# Tuning an antibody Fv against a MoaD family protein

The starting design is an antibody Fv modelled against a MoaD family protein from Propionimicrobium. Every structure and outcome here is a computed prediction, not an experimental measurement.

Target: MELSVSYFAAAADFAGTRSEVISIPASCSVATLRNLLEEGKPEQFGKLIRVCALMLNGQQLHDGDEVSGGSLDVLPPFAGG

Starting design: VH: QVQLVQSGAEVKKPGSSVKVSCKASGGTLDKHTLSWVRQAPGQGLEWMGWILPELDLTNYAQKFQGRVIITADESSNTAYMELNSLKSEDTAVYYCAKNKEPNGDLEKAYLDEGFGIWGQGTMVTVSS VL: DIVLTQTPLSLPVSLGDQASISCRSSQSLLHPYGGNLLHWYLQKPGQSPKLLIYKASNRFSGVPDRFSGSGSGTDFTLKISRVEAEDLGVYFCSQDVDTSRVTFGAGTKLELK

Folding the sequences together gives this model.
Amino acid sequence: MELSVSYFAAAADFAGTRSEVISIPASCSVATLRNLLEEGKPEQFGKLIRVCALMLNGQQLHDGDEVSGGSLDVLPPFAGG
Amino acid sequence: QVQLVQSGAEVKKPGSSVKVSCKASGGTLDKHTLSWVRQAPGQGLEWMGWILPELDLTNYAQKFQGRVIITADESSNTAYMELNSLKSEDTAVYYCAKNKEPNGDLEKAYLDEGFGIWGQGTMVTVSS
Amino acid sequence: DIVLTQTPLSLPVSLGDQASISCRSSQSLLHPYGGNLLHWYLQKPGQSPKLLIYKASNRFSGVPDRFSGSGSGTDFTLKISRVEAEDLGVYFCSQDVDTSRVTFGAGTKLELK
């Protein structure tokens, strides 16, 4: 299955890209997804991805959710003033 | 709820450095970004950068990259902003600021409400 | 960078007047999950800025209902229905759509005629 990934704000800066397409396994946990997103990226992105909100097809993923294909938005967990 | 108290005013010579502290009370710093914002006399506000203390993760405005270091000490619940190679145009009031903690649901951080909590400001004067 | 342009830069008023301050953004401030990420602050003389309105139209805690915000996308307005002496100072708009590049408007000074 494929995910079209969009990185927002600081997530894009640390990822070094604003978007990518990744392949996910048929049985993909949220933890596995965060590990897949981390691959090939700077160590500081690996820290940030642990706390990003993950929006799959407009819905927030939570621990225990199974990941399907579609559009994934990766949002840092914070905003400035 | 959370209050931010900053260190006192400083007078510095050009070429030196300053380190301003920002101590939190009524809550911890560790789970939310803390920003530094400065204001030159009679001028507007200028964002300098933020720290996310839990991850020791920083991000700086490009103007200050290479001159600013933002740190935090979890044991003292204090953040610091150090500005190096001071020039007269760095004369300003320096503020720490953060968003108010969301009531009950940190997973909705994208619903943050701007800078609801500000320190009192620290005047830094750079003069020869 | 997202540029915020405030008008007017100076707004002379009498107490009891209605006041209106504009903030125009060079780019849309509409976030797909967060709404319009445009905030209003008041800085009274000798004080830190204080948050008044967040996300275009929401009054921050403790802010009187004579303050209201409106607008969407690139055009935003702060209104004060009846100016009181404690409302005098400089008003700033700010955006945080891209948290790596927070910006502020230049300010609008609300002052007595």
């Amino acid at each position: 299955m494929e995910l079209s990934v969009s990185y927002f704000a600081a997530a894009a800066d640390f990822a070094g890209t604003r978007s990518e397409v990744i392949s996910i396994p048929a049985s993909c946990s949220v933890a596995t997804l965060r590990n897949l997103l981390e691959e090939g990226k700077p160590e500081q992105f690996g820290k940030l991805i642990r706390v990003c909100a993950l929006m799959l097809n407009g819905q927030q993923l939570h621990d225990g959710d199974e990941v399907s294909g579609g559009s994934l938005d990766v949002l840092p967990p914070f905003a400035g003033g | 709820q959370v209050q931010l108290v900053q260190s006192g005013a400083e007078v510095k010579k050009p070429g030196s450095s300053v380190k301003v502290s920002c101590k939190a009370s009524g809550g911890t710093l560790d789970k939310h970004t803390l920003s530094w914002v400065r204001q030159a006399p009679g001028q507007g506000l200028e964002w300098m950068g933020w720290i996310l203390p839990e991850l020791d993760l920083t991000n700086y405005a490009q103007k200050f990259q290479g001159r600013v270091i933002i740190t935090a000490d979890e044991s003292s619940n204090t953040a610091y902003m150090e500005l190096n190679s001071l020039k007269s145009e760095d004369t300003a009031v320096y503020y720490c600021a953060k968003n108010k903690e969301p009531n009950g649901d940190l997973e909705k951080a994208y619903l943050d409400e701007g800078f609801g909590i500000w320190g009192q400001g620290t005047m830094v004067t750079v003069s020869s | 960078d997202i540029v915020l342009t405030q008008t007017p830069l100076s707004l002379p008023v009498s107490l009891g007047d209605q006041a209106s301050i504009s903030c125009r953004s060079s780019q849309s401030l509409l976030h797909p999950y967060g709404g319009n990420l445009l905030h209003w602050y008041l800085q009274k003389p000798g004080q830190s800025p204080k948050l008044l309105i967040y996300k275009a139209s929401n009054r921050f805690s403790g802010v009187p209902d004579r303050f209201s915000g409106s607008g969407s996308g690139t055009d935003f307005t702060l209104k004060i229905s009846r100016v009181e002496a404690e409302d005098l100072g400089v008003y700033f708009c700010s955006q945080d759509v891209d948290t790596s590049r927070v910006t502020f408007g230049a300010g609008t000074k609300l002052e007595l005629k």

Numbering runs sequentially along each chain. Binder residues are marked heavy or light, and all others belong to the target.

Heavy Thr33, Trp50 and Leu52 gather around target Phe78, while heavy Leu55 and Leu57 lean on the target's helices. Light Tyr33 lies across target strand residues Met55, Asp73 and Leu75, hydrogen-bonding to Asp73. Heavy Phe115 covers the target's tail, Gly80 and Gly81. Each design makes several swaps in the parent, the best design so far, and only an improvement is carried forward.

## Heavy CDR2, the light loops and the target's tail

After heavy Leu52 to Gly and light Pro32 to Gln, the binder is predicted to hold the target more loosely than the parent does. Glycine has no side chain to replace leucine against target Phe78, and glutamine only brushes target Phe8, where proline packed. Uncovering two aromatic rings is the likely cost.

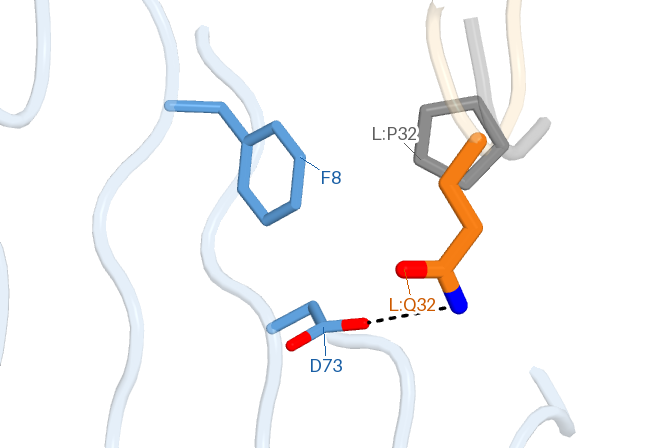
Light Pro32 to Gln near target Phe8 and Asp73, with the old side chain gray, the new one orange and target residues blue. Only one of the repeated predictions is pictured each time, with dashes for its possible hydrogen bonds; the text follows the consensus of the predictions, so the two can differ.

The variant with heavy Asp56 to Glu and light Tyr33 to Leu performs worse than the parent in the prediction. The longer glutamate reaches target Lys47 for a salt bridge. Leucine still meets target Met55 and Leu75 but has no hydroxyl for Asp73, a loss that may outweigh the new bridge.

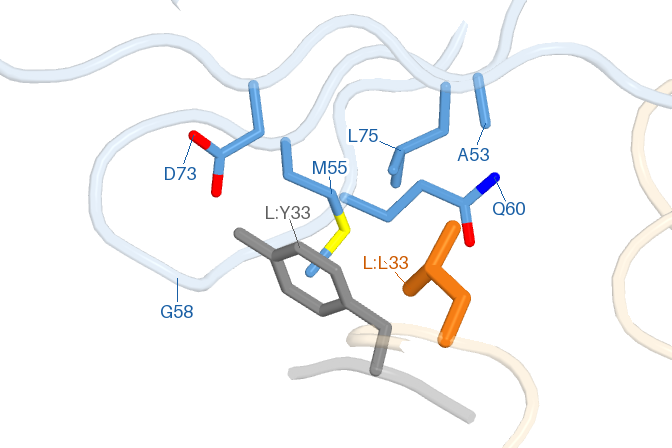
Light Tyr33 to Leu beside target Met55, Asp73 and Leu75.

Heavy Asp112 to Trp with light Asp98 to Gln is expected to impair binding. Glutamine removes a negative charge near target Asp13, and tryptophan settles against target Gly81. However, the binder shifts, and heavy Phe115 and light Asp96 lose their hold on the tail.

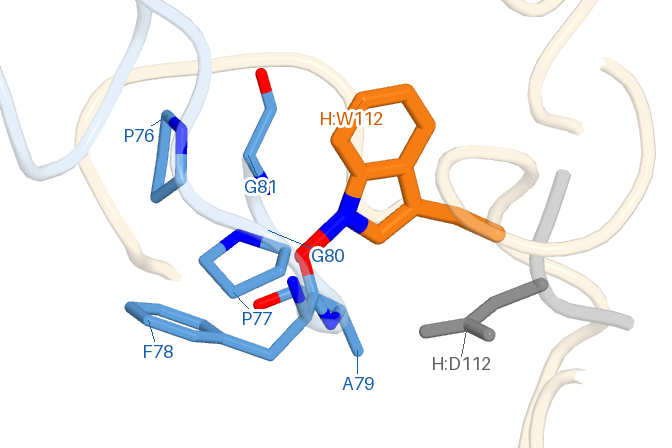
Heavy Asp112 to Trp alongside target Pro76 through Gly81.

The computed outcome of heavy Leu57 to Asp and heavy Glu107 to Met is a large loss of binding. No reliable pose emerges, so only the old contacts offer clues. Aspartate would put a charge against hydrophobic target Phe14 and Leu48, and methionine would give up glutamate's hydrogen bond to target His62.

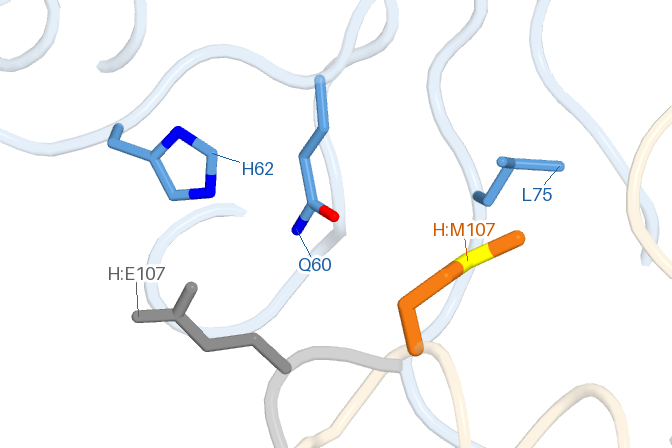
Heavy Glu107 to Met, laid onto the parent's pose, near target Gln60, His62 and Leu75.

Introduce heavy Phe115 to Ile, light Tyr33 to Met and light Ser94 to Tyr, and you get a decline in predicted binding. Methionine spreads over the target's strands but cannot keep the Asp73 hydrogen bond. Isoleucine and the new tyrosine merely graze the tail that phenylalanine covered.

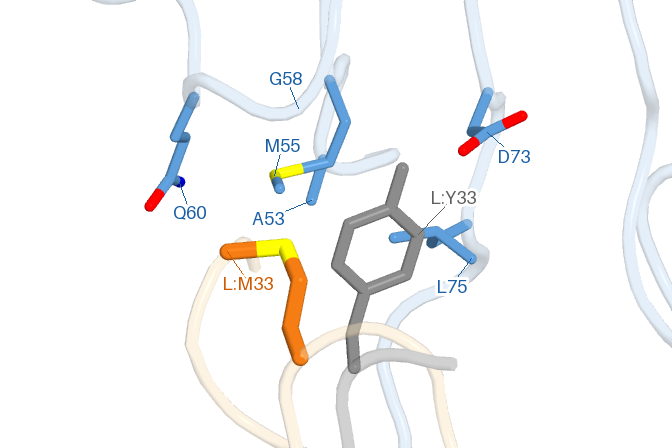
Light Tyr33 to Met among target Ala53, Met55, Gln60, Asp73 and Leu75.

After heavy Leu57 to Tyr, heavy Glu107 to Asp, light Asp96 to Ser and light Thr99 to Val, the modelled grip is far looser than the parent's. In a shifted pose, tyrosine keeps target Phe14 but trades Gln44 and Leu48 for Ala10, suggesting a poor fit in leucine's place. Aspartate preserves the bond to target His62 and valine adds Phe78, while serine slackens on Gly80.

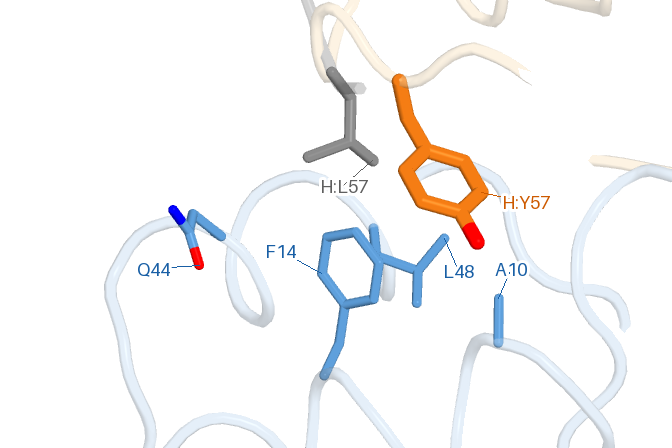
Heavy Leu57 to Tyr near target Ala10, Phe14, Gln44 and Leu48.

The variant with heavy Trp50 to Val, light Gln95 to His, light Asp98 to Ile and light Thr99 to Tyr is predicted to perform worse than the parent. Valine retains target Phe78, isoleucine gains Phe8 and a backbone bond with Ala9, and tyrosine moves from Ala79 to Arg18. Histidine makes no lasting contact. The binder shifts, but the contacts do not clearly explain the decline.

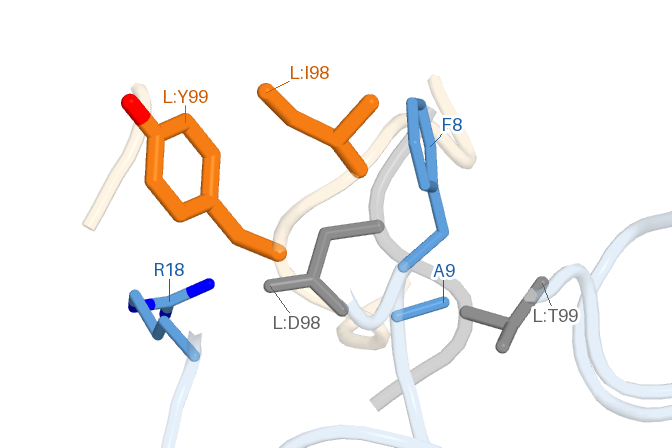
Light Thr99 to Tyr and Asp98 to Ile near target Phe8, Ala9 and Arg18, with the parent laid onto the new pose.

Combining heavy Ala109 to Val, light Tyr33 to Arg, light Asp98 to Glu and light Ser100 to Thr is expected to impair binding severely. The binder's placement is too uncertain to read. Charged arginine may be a poor substitute for a ring resting on target Met55 and Leu75.

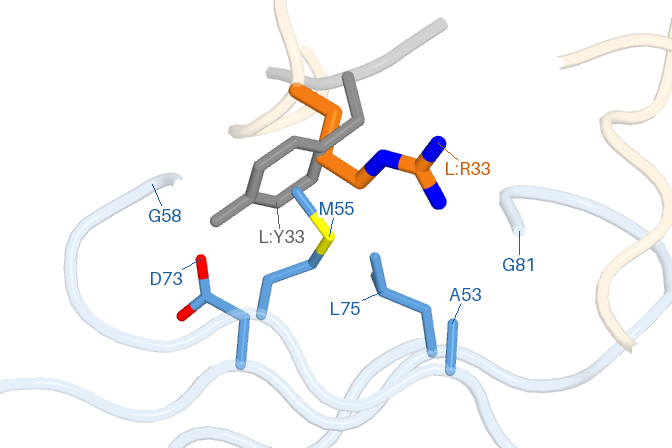
Light Tyr33 to Arg with target Met55, Asp73 and Leu75.

The predicted outcome of heavy Leu55 to Ala, heavy Gly114 to Ala and light Tyr33 to Thr is a large loss of binding. Threonine, probably too short, keeps none of tyrosine's contacts. The repositioned binder gains backbone hydrogen bonds at target Gln44 and Lys47, but heavy Trp50 leaves target Phe78.

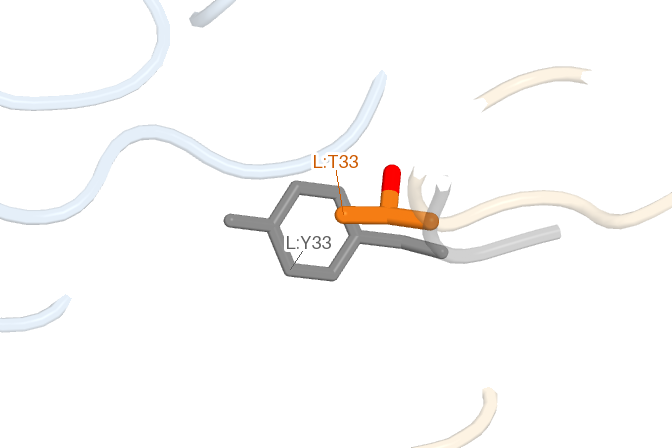
Light Tyr33 to Thr, with the parent laid onto the new pose and no target residue close enough to draw.

Introduce heavy Leu55 to Tyr, Leu57 to Met and Asp112 to Trp, and you get a steep decline in computed binding. Tyrosine keeps target Val51, methionine keeps Phe14 and Leu48, and tryptophan meets Phe78. The added bulk may drive the accompanying shift off the terminal glycines, though the contacts hardly explain so large a drop.

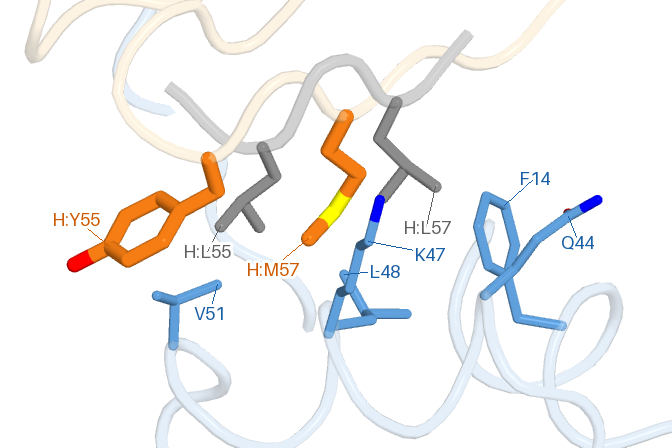
Heavy Leu57 to Met and Leu55 to Tyr against target Phe14, Lys47, Leu48 and Val51.

## Heavy CDR3 and the target's strands

After heavy Thr58 to Pro and Ala109 to Leu, the binder is predicted to hold on more tightly than the parent does. Alanine sat on target Pro77, whereas leucine reaches Ala53 and Met55, and heavy Tyr110 takes over at target Pro77. Proline, like threonine, only skims target Phe14. The new hydrophobic packing plausibly helps, even though contacts with the terminal glycines are lost. Both swaps enter the new parent.

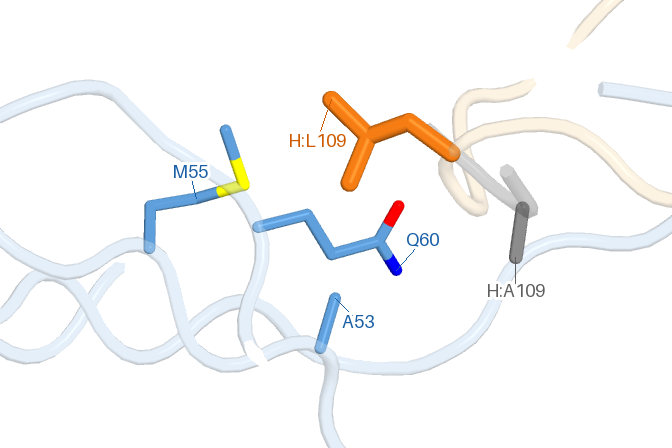
Heavy Ala109 to Leu near target Ala53, Met55 and Gln60, with the earlier binder laid onto the new pose.

The variant with heavy Glu107 to Gly and light Val97 to Leu performs about on par with this parent in the prediction. Neither old residue has a stable contact here. Glycine brushes the stretch around target Cys52 and leucine brushes the tail, so little seems gained or lost.

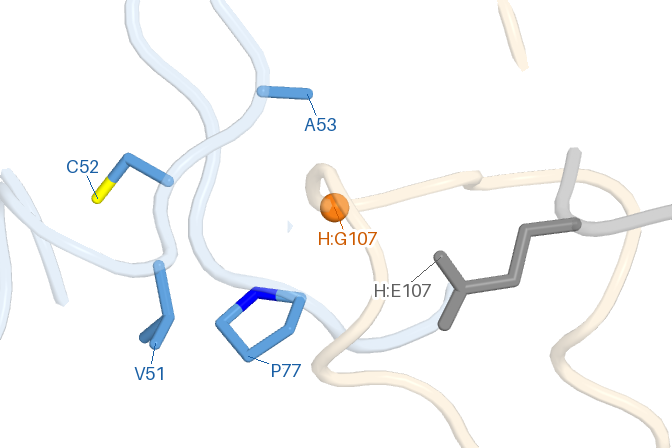
Heavy Glu107 to Gly near target Val51, Cys52 and Ala53, with the parent laid onto the new pose.

Together, heavy Lys108 to Gln, heavy Tyr110 to Phe, light Tyr33 to Asp and light Asp98 to Leu are expected to impair binding greatly. The pose moves, with phenylalanine finding target Ala53 and Leu75, and leucine finding Phe8. Aspartate loses all of light Tyr33's contacts, perhaps because it is short and shares the charge of target Asp73.

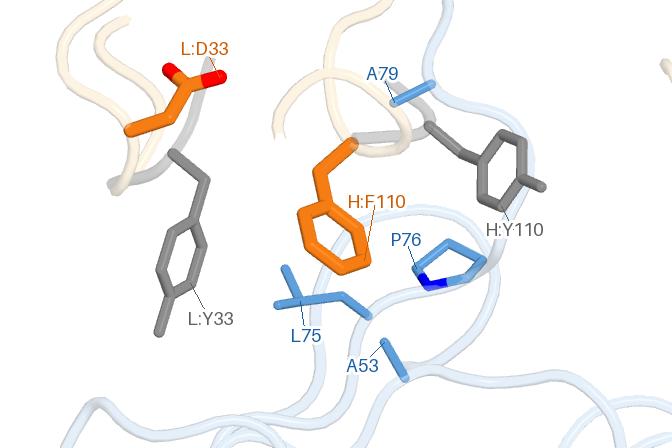
Heavy Tyr110 to Phe and light Tyr33 to Asp with target Ala53 and Leu75, the parent laid onto the new pose.

The computed outcome of heavy Thr28 to Ser, Asn99 to Pro, Tyr110 to Gln and Asp112 to Ser is no real change in binding. The first two positions lie off the interface, and the last is marginal. Glutamine gives up tyrosine's packing against target Pro77 and Phe78, suggesting that this ring is dispensable.

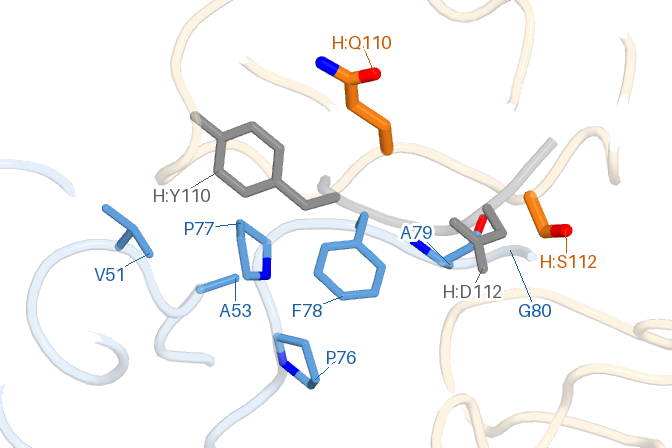
Heavy Tyr110 to Gln and Asp112 to Ser near target Pro77, Phe78 and Ala79.

## The loops around target Asp73, Val51 and Phe78

Introduce heavy Leu106 to Pro, heavy Lys108 to Glu, light Pro32 to Lys and light Thr99 to Asp, and you get an improvement in predicted binding. Light Lys32 keeps target Phe8 and adds a salt bridge to Asp73, a dual role suited to a long chain with a charged tip. Light Asp99 hydrogen-bonds to the backbone of target Ala10, and heavy Glu108 to target His62. The new proline has no steady contact. These polar links may share the credit, and all four swaps carry forward.

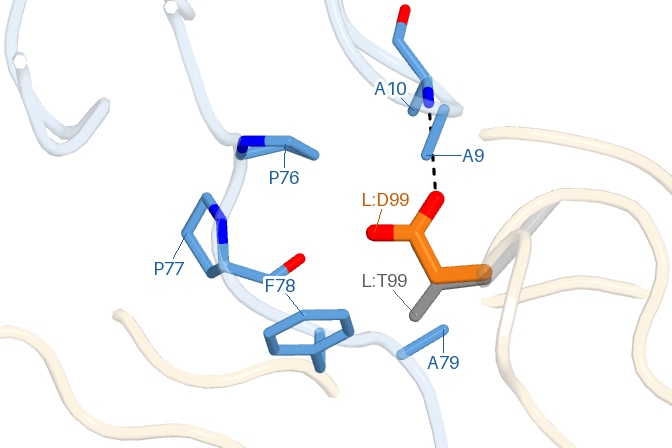
Light Thr99 to Asp among target Ala10, Phe78 and Ala79.

After heavy Leu55 to Trp and light Tyr33 to Arg, the predicted hold is far looser than the parent's. There is no dependable pose to inspect. Tryptophan may crowd target Val51, while arginine, although it could pair with target Asp73, lacks tyrosine's hydrophobic ring.

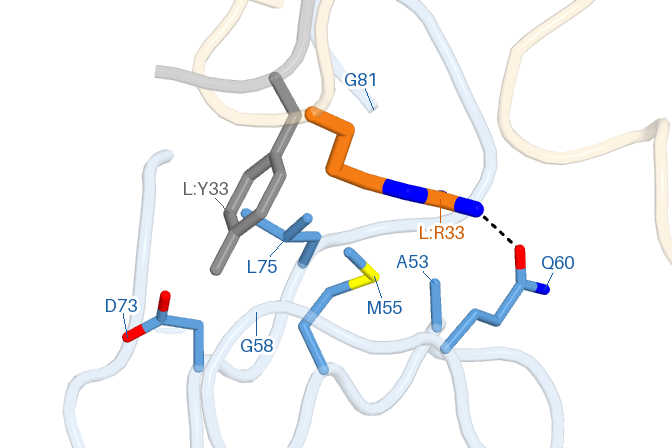
Light Tyr33 to Arg with target Met55, Gln60, Asp73 and Leu75.

The variant with heavy Glu107 to Gly, heavy Tyr110 to Lys and light Val97 to Leu is predicted to outperform the parent, and replaces it. Glycine removes a negative charge near target Asp63 and, in a shifted pose, bonds backbone to backbone with Val51. Lysine pairs likewise with target Ala79, leucine grazes Gly80, and heavy Asn103 comes onto target Phe78. The glycine and leucine swaps were neutral together earlier, so the gain may depend on the lysine or the changed parent.

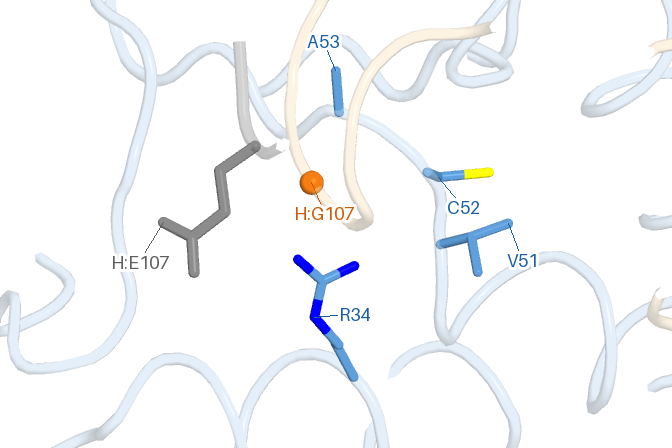
Heavy Glu107 to Gly near target Arg34, Val51, Cys52 and Ala53, with the earlier binder laid onto the new pose.

Swapping heavy Thr33 to Ala, Asn103 to Ile and Asp112 to Ser is expected to make no real difference to binding. Isoleucine keeps target Phe78 and serine gains Ala79, but heavy Leu109 leaves target Met55 and heavy Lys110 loses its backbone bond. The changes appear to cancel, and the parent stays.

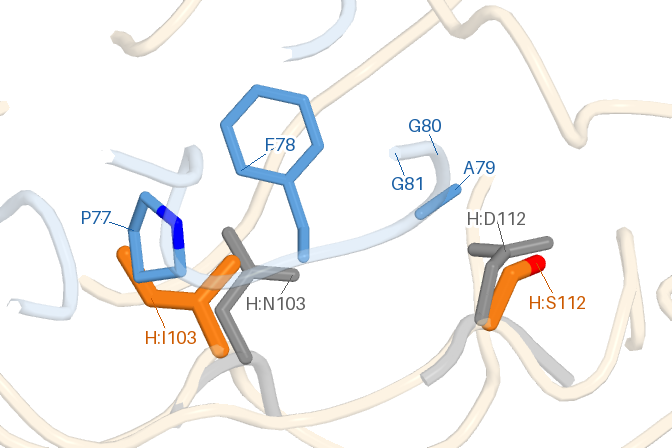
Heavy Asp112 to Ser and Asn103 to Ile alongside target Pro77 through Gly81.

## The whole interface

The best design carries heavy Pro58, Pro106, Gly107, Glu108, Leu109 and Lys110, with light Lys32, Leu97 and Asp99. It is predicted to bind far better than the start, through a confidently modelled interface.

Final design: VH: QVQLVQSGAEVKKPGSSVKVSCKASGGTLDKHTLSWVRQAPGQGLEWMGWILPELDLPNYAQKFQGRVIITADESSNTAYMELNSLKSEDTAVYYCAKNKEPNGDPGELKLDEGFGIWGQGTMVTVSS VL: DIVLTQTPLSLPVSLGDQASISCRSSQSLLHKYGGNLLHWYLQKPGQSPKLLIYKASNRFSGVPDRFSGSGSGTDFTLKISRVEAEDLGVYFCSQDLDDSRVTFGAGTKLELK

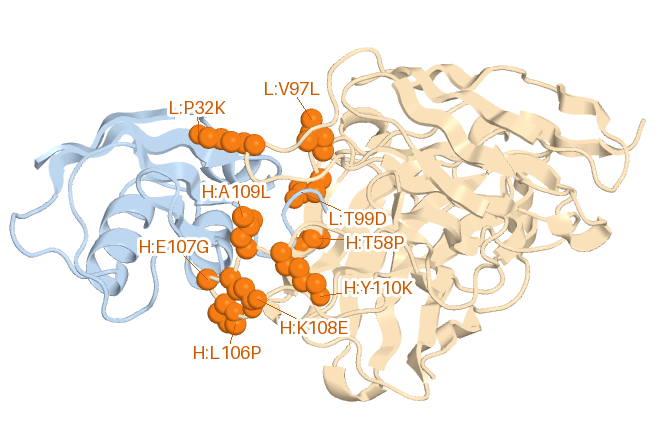
The final complex, with the target pale blue, the binder pale orange and side chains that differ from the start as orange spheres.

On the target's strands, the predictions favor hydrophobic cover with polar partners alongside: heavy Leu109 and light Tyr33 over target Met55 and Leu75, with light Lys32 and the tyrosine hydroxyl engaging target Asp73. They favor medium-sized aliphatic side chains, heavy Leu55 and Leu57, on the helices, and hydrophobic heavy Trp50 and Leu52 around target Phe78. Heavy CDR3 supplies backbone hydrogen bonds, with glycine suiting heavy position 107, while light Asp99, Ser100 and Arg101 offer polar partners to target Ala10 and Asp13.

The predictions argue against replacing light Tyr33, heavy Leu55 or heavy Leu57. Every design that does so fares worse, although none tests such a swap alone.